# A nanobody against a bacterial pleckstrin homology domain

The starting design was a nanobody whose three binding loops, or CDRs, lay against a bacterial pleckstrin homology domain-containing protein from Flavobacteriales. Every structure and binding effect described here came from computation rather than measurement.

Target: MPTILKYIILKNKNTPILFPREPFSHFEIAKNLGGVKSAGFCIIHFTEGKLKIKCFGDSSTLKIKSNPKEDIEIIKNFIINKY

Starting nanobody: QVQLVESGGGLVQAGGSLRLSCAASGRTFIRGVMGWFRQAPGKEREIVGAILLGLGIPYYADSVRGRVTISRDYAQNTVYLQMNSLKPEDTAVYYCAARRPNLDSNVREPSVYDYWGQGTQVTVSS

Computed backbone of the complex, before any changes:
């Protein structure tokens, strides 16, 4: 079952932070991390053996929208470099 | 420098369940992809499922979907394959395999995996 995660993208080095929807709000995770340039939700799953990422939505607690096209690429590069 | 050791194979009745384990040694196995493959006599090695280790995201082949679950134990550096509702057609040697992730790899392809275990036999009797 694909899981929906929350994410933020920090202005500093475009660093993504992915976290569970519960019990964390976007604000709670971001409050001491400096500026956030985008925030929202993502699904990361396999389709026919290949990894797929979807980004969508916004953060009501940060009043920031996602930027899906850019955010997907940032998260993909993070997965390559960190996992 | 990475070693994978499967365990948990054996003889089981049709309709039964079995849990396979893949213990990894080496520093890379909190990251990357772990795959489970099987090979029956006279057949090609085929994917059973895979897991993206860092995020715990699984993939399952259609032939086993709904009957298997892949899980991990991060404390023991071990990945499990839980198989339920076993059929004689599931009889095979089961292998775990590992590789670092990339964006273009298809986890179904054996050739993209860098490390392989020795295999464990699963035999399902009718």
């Amino acid at each position: 079952m694909p899981t929906i995660l929350k994410y933020i993208i920090l202005k500093n080095k475009n660093t993504p932070i992915l976290f569970p929807r519960e019990p964390f709000s976007h604000f709670e995770i971001a409050k001491n991390l400096g500026g956030v340039k985008s925030a929202g939700f993502c699904i990361i799953h396999f389709t026919e053996g290949k990894l797929k990422i979807k980004c969508f939505g916004d953060s009501s607690t940060l009043k920031i929208k996602s930027n899906p096209k850019e955010d997907i690429e940032i998260i993909k590069n993070f997965i390559i470099n960190k996992y | 420098q990475v070693q994978l050791v499967e365990s948990g194979g054996g003889l089981v009745q049709a309709g039964g369940s079995l849990r396979l384990s893949c213990a990894a040694s080496g520093r890379t196995f909190i990251r990357g992809v772990m795959g489970w493959f099987r090979q029956a006599p006279g057949k090609e090695r085929e994917i059973v499922g895979a897991i993206l280790l860092g995020l715990g995201i699984p993939y399952y082949a259609d032939s086993v979907r709904g009957r298997v679950t892949i899980s991990r134990d991060y404390a023991q550096n071990t990945v499990y394959l839980q198989m339920n509702s076993l059929k004689p057609e599931d009889t095979a040697v089961y292998y775990c395999a590992a590789r670092r992730p990339n964006l273009d790899s298809n986890v179904r392809e054996p050739s993209v995996y860098d490390y392989w275990g020795q295999g464990t036999q699963v035999t399902v009797s009718s």

Numbering runs sequentially along each chain, not by an antibody scheme. CDR2 covered the target's strand residues Ile44, Phe46 and Leu51. CDR3 followed the target's loop at Glu48 and Gly49 and reached its helix at Lys76 and Ile80, while CDR1 met its terminal Tyr83. Each candidate was built from the current lead, initially this design.

## The strands, the adjoining loop and the terminal tyrosine

The first candidate changed Ser105 to Pro and Val107 to Thr. Ser105 had grazed target Gly49 and Lys50, while Val107 lay against target Phe46 and shared a backbone hydrogen bond with Gly49. Introducing the pair brought a steep decline in predicted binding, and no reliable pose emerged. A hydroxyl may have suited the nonpolar contact poorly, or proline may have distorted CDR3.

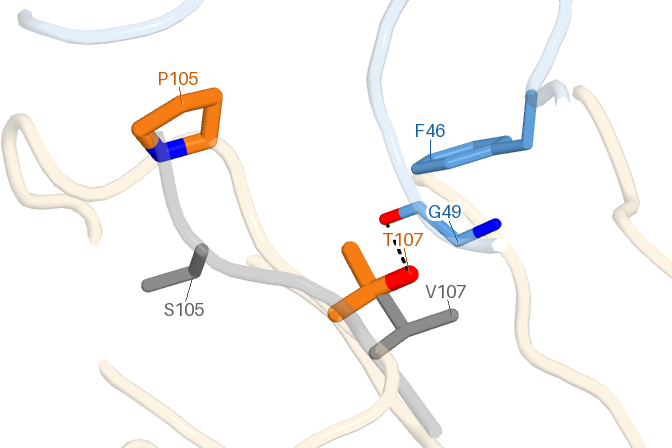
Val107 to Thr and Ser105 to Pro near target Phe46 and Gly49, with old side chains gray, new ones orange and target residues blue. Throughout, dashed lines are the polar contacts of just the one model drawn; the discussion ignores those that don't recur across predictions.

Ile57 to Glu came with Asn106 to His. Ile57 had rested on target Ile44 and Phe46, and Asn106 had hydrogen-bonded to the backbone of target Glu48. Predicted binding afterward was far weaker. The complex could not be placed with confidence, but burying a carboxylate against hydrophobic residues was a plausible cost.

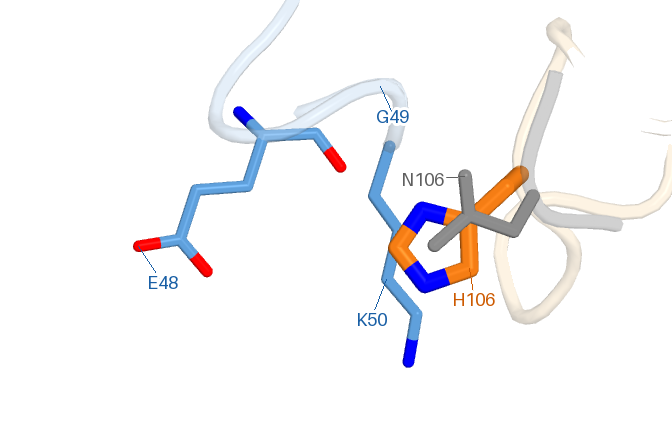
Asn106 to His beside target Glu48, Gly49 and Lys50.

Gly32, which only brushed target Tyr83, was changed to Val, together with Ile57 to Thr over the strand. Given these, the nanobody was expected to bind worse. Its placement was uncertain, though threonine would have brought polarity to a hydrocarbon contact, and valine might have restricted CDR1.

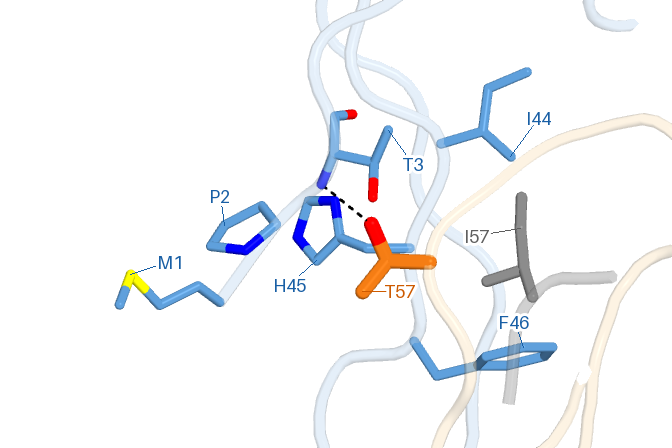
Ile57 to Thr with target Met1, Pro2, Thr3, Ile44, His45 and Phe46.

Ile57 to Met altered the same strand contact, alongside Pro58 to Gln at the fringe of target Phe46. With these, modelled binding weakened, and no dependable contacts could be assigned. Methionine kept the site nonpolar, so added flexibility at either position may have been the penalty.

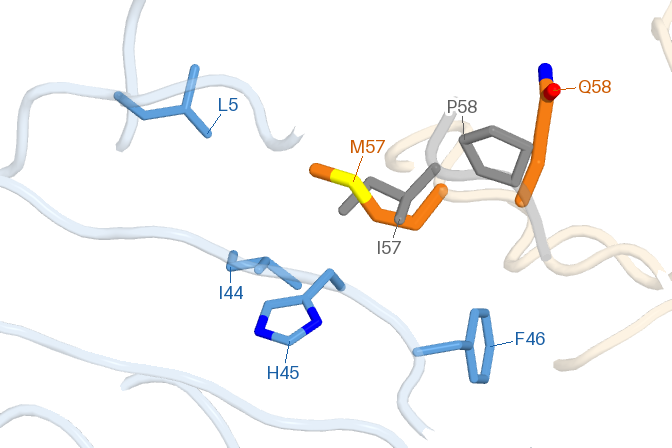
Ile57 to Met and Pro58 to Gln with target Leu5, Ile44, His45 and Phe46.

Arg31 to Leu was combined with Tyr59 to Lys. Arg31 had leaned on target Tyr83, and Tyr59 had covered target Phe46, Glu48 and Gly49. Set against the current lead, the candidate was far inferior in predicted binding, with no clear pose. Losing the flat face of either the ring or the guanidinium group could have mattered.

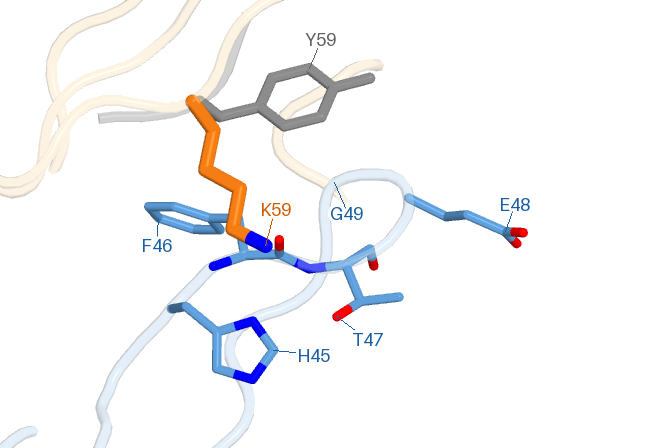
Tyr59 to Lys, laid onto the earlier design's pose, with target His45, Phe46, Thr47, Glu48 and Gly49.

Arg31 to Met and Val107 to Ile replaced the side chains meeting target Tyr83 and Phe46, respectively. Their introduction produced a large decline in computed binding. No trustworthy structure was available to distinguish crowding by isoleucine from the loss of arginine.

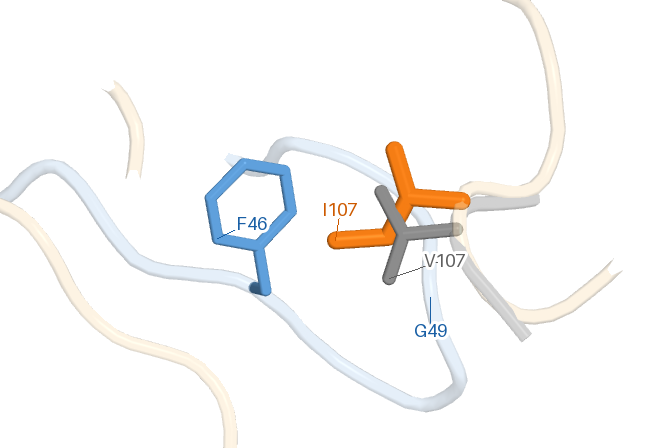
Val107 to Ile beside target Phe46 and Gly49.

Tyr59 to Thr was paired with Arg108 to Pro. Both original residues had touched target Glu48 and Gly49, and the arginine had hydrogen-bonded to the Glu48 backbone. Binding after these substitutions was predicted to be much weaker. The pose was unresolved, but both shorter side chains probably offered the target loop less support.

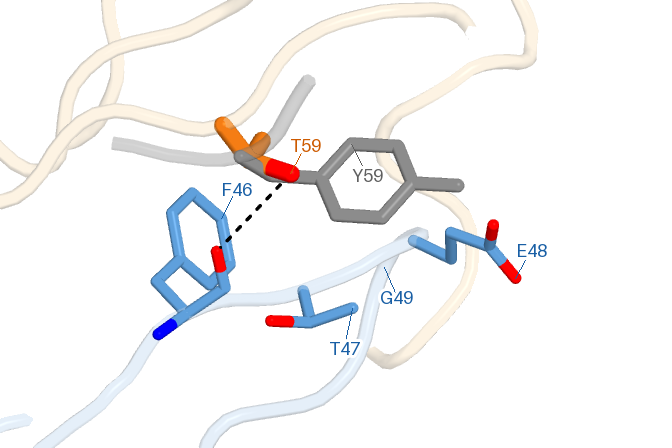
Tyr59 to Thr with target Phe46, Thr47, Glu48 and Gly49.

Pro58 to Phe and Tyr59 to Trp enlarged a residue that had skimmed target Phe46 and one that had lain against it. So equipped, the nanobody was expected to bind far worse. No convincing arrangement was found, perhaps because the bulkier rings did not fit.

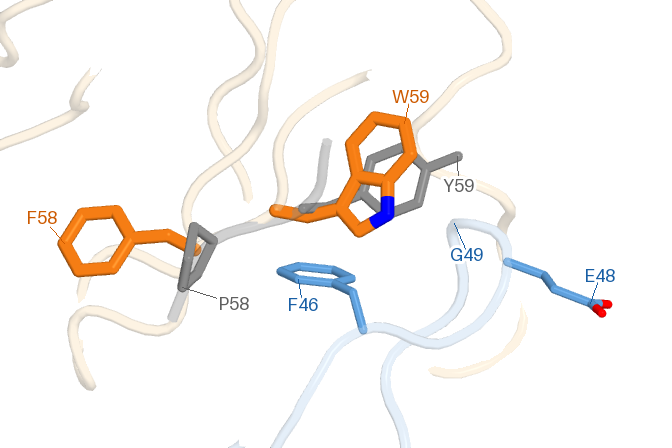
Tyr59 to Trp and Pro58 to Phe with target Phe46, Glu48 and Gly49.

Gly32 to Pro and Ile57 to His revisited the light contact with target Tyr83 and the packing against target Ile44 and Phe46. With them, predicted binding weakened sharply, leaving the geometry in doubt. Proline may have strained CDR1, and a polar imidazole may have matched the hydrophobic strand poorly.

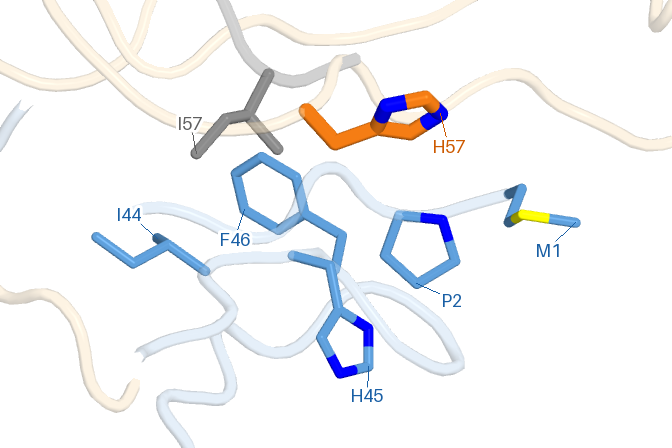
Ile57 to His with target Met1, Pro2, Ile44, His45 and Phe46.

Ile57 to Leu and Tyr59 to Phe changed neighbours that shared target Phe46. Compared with the current lead, this candidate was about equal in modelled binding. Leu57 retained target Ile44 and Phe46 and added His45, while Phe59 kept the tyrosine's partners, suggesting that the ring mattered more than its hydroxyl. The starting design remained the lead.

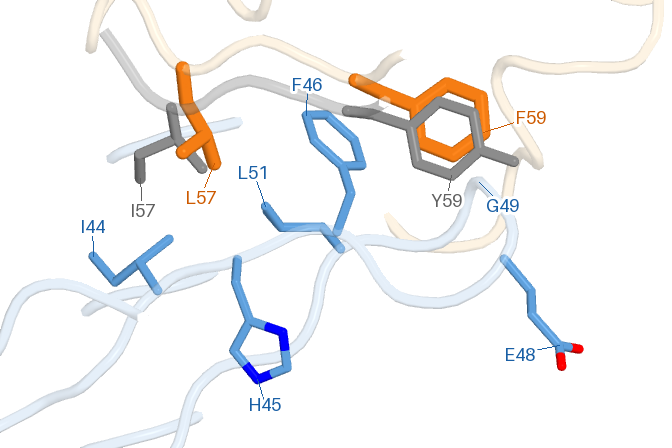
Ile57 to Leu and Tyr59 to Phe with target Ile44, His45, Phe46, Glu48, Gly49 and Leu51.

## The helix face and its surroundings

Leu103 to Phe came with Asn106 to Asp. Leu103 had touched target Lys76 and Ile80, while Asn106 had lain along target Gly49 and Lys50 and bonded to the Glu48 backbone. Introducing both gave an improvement in predicted binding, and this candidate became the current lead.

Phe103 kept the helix contacts and also reached target Leu51, Ile53 and Ile79. Asp106 touched only target Gly49, without the hydrogen bond. Elsewhere in the nanobody, Arg31 gained a hydrogen bond to the backbone of target Lys82, Pro101 met target Ile79, and Leu55 left target Ile44. A ring filling the hydrophobic space between strand and helix was a likely explanation, although neither substitution was tested alone.

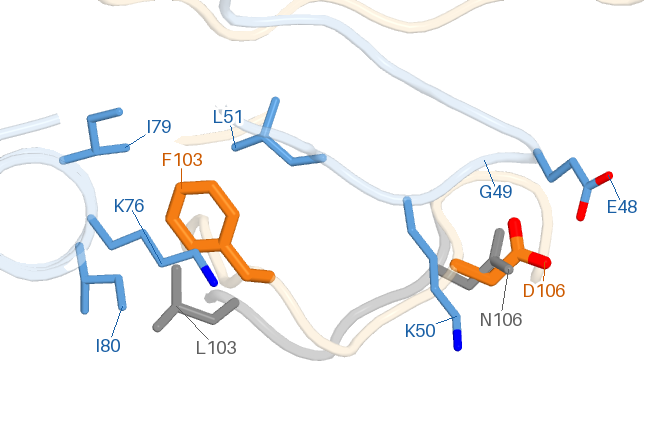
Leu103 to Phe and Asn106 to Asp with target Glu48, Gly49, Lys50, Leu51, Lys76, Ile79 and Ile80.

In the new lead, Leu55 rested on target Tyr83, and Val107 still paired with the backbone of target Gly49. Binding after Leu55 to Ile and Val107 to Pro was computed to be far weaker, with no credible pose. Proline lacks an amide hydrogen and constrains the chain, so it may have broken that pairing.

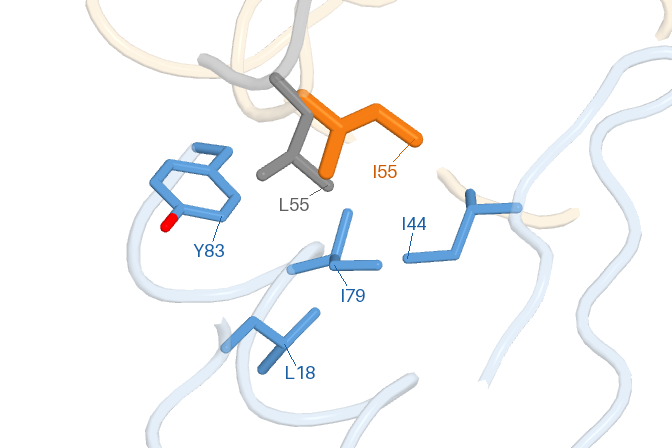
Leu55 to Ile, laid onto the earlier design's pose, with target Leu18, Ile44, Ile79 and Tyr83.

Asp104, in marginal contact with target Lys50, was changed to Asn, and Val107, against target Phe46 and Gly49, to Leu. Given these, the nanobody was expected to bind worse. Asn104 stayed peripheral. Leu107 preserved the backbone bond and the Phe46 contact but packed against target Leu51 instead of Gly49, which nanobody Asp106 also left. The longer side chain may have loosened the fit along the target loop.

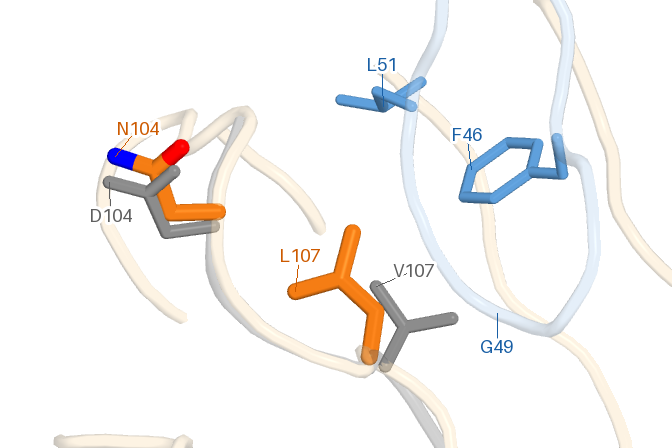
Val107 to Leu and Asp104 to Asn with target Phe46, Gly49 and Leu51.

Phe103 to Asp removed the ring between the target's strand and helix, while Asp104 to Glu lengthened its peripheral neighbour. With both, predicted binding held roughly steady, and the lead was retained. The pose shifted, leaving Asp103 scarcely touching target Ile80. Glu104 formed a salt bridge with target Lys76, though near the like-charged Glu73. Nanobody Arg27, Phe29 and the Ile30 backbone engaged target Tyr83, as Arg31 lost its hold there and Pro101 left target Ile79. The new interactions apparently compensated for the missing ring.

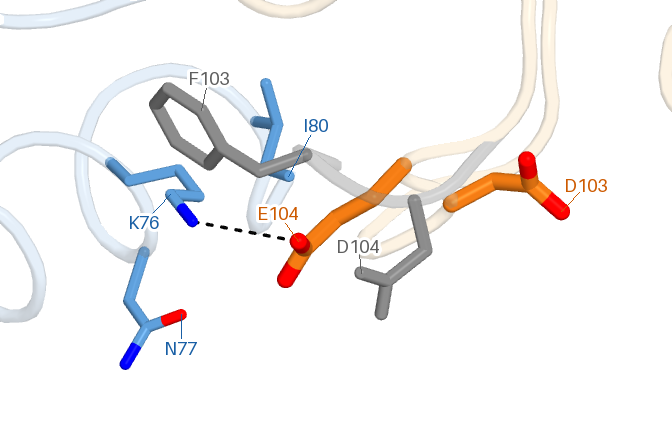
Phe103 to Asp and Asp104 to Glu, with the old binder laid onto the new pose, near target Lys76, Asn77 and Ile80.

## Around the end of the helix

Arg31 to Met was paired with Leu55 to Lys. Both original residues had contacted target Tyr83, and Arg31 had also bonded to the backbone of target Lys82. Set against the current lead, the candidate was far inferior in predicted binding. Met31 made no persistent contact, and Lys55 lay against target Leu18 instead. Releasing the target's terminus probably hurt, as might placing a charge beside leucine.

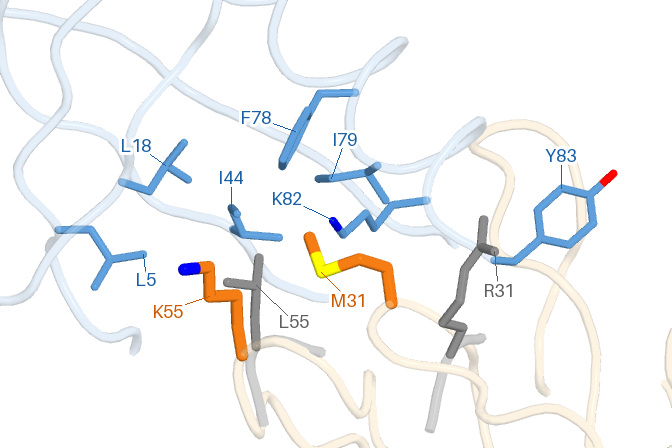
Arg31 to Met and Leu55 to Lys with target Leu5, Leu18, Ile44, Phe78, Ile79, Lys82 and Tyr83.

Val33 to Ile accompanied Pro101 to Val. Val33 had lacked a stable target contact, whereas Pro101 had met target Ile79 and Tyr83. Introducing them yielded an improvement in modelled binding, and both were carried forward. Ile33 reached target Phe46, and Val101 sat on target Ile79 and Ile80. Either or both may have made the hydrophobic packing more complete.

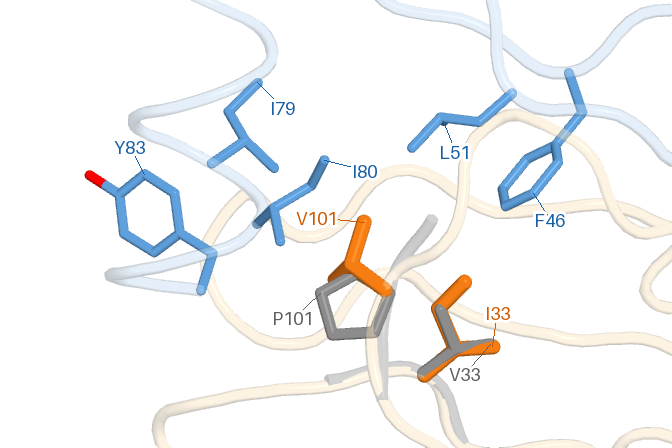
Pro101 to Val and Val33 to Ile with target Phe46, Leu51, Ile79, Ile80 and Tyr83.

## The interface as a whole

The best design combined Val33 to Ile, Pro101 to Val, Leu103 to Phe and Asn106 to Asp. Its predicted binding was far better than that of the starting design, and its interface was modelled with moderate confidence.

Final nanobody: QVQLVESGGGLVQAGGSLRLSCAASGRTFIRGIMGWFRQAPGKEREIVGAILLGLGIPYYADSVRGRVTISRDYAQNTVYLQMNSLKPEDTAVYYCAARRVNFDSDVREPSVYDYWGQGTQVTVSS

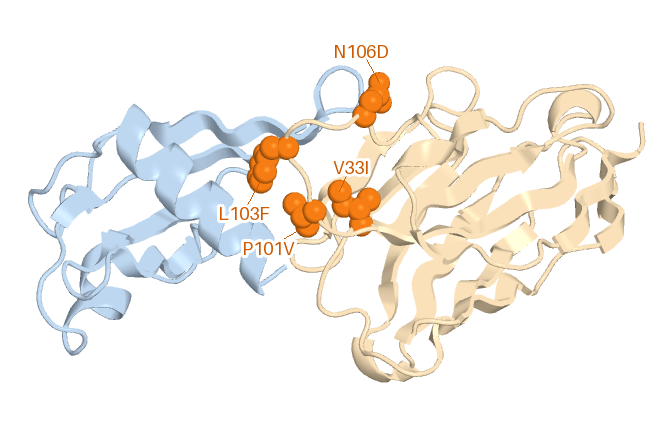
The final complex, with the target pale blue, the binder pale orange and side chains that differ from the start as orange spheres.

The predictions favored a nonpolar surface spanning the target's strands and helix, edged by hydrogen bonds to its backbone. On the nanobody, this meant Ile33 against target Phe46, Val101 on the helix and Phe103 between helix and strand, although an acidic pair at 103 and 104 did about as well as the ring in a shifted pose. They also favored Ile or Leu at 57, Tyr or Phe at 59, and a compact Val107 paired with target Gly49. Nanobody Arg31 and Leu55 held the target's terminus, and Arg108 its loop.

Because substitutions always came in pairs, these individual preferences remained inferences. The modelled results argued against polar or flexible replacements at nanobody position 57, a missing or enlarged ring at 59, added bulk or polarity at 107, removal of Arg31, and new prolines where the binding loops met the target.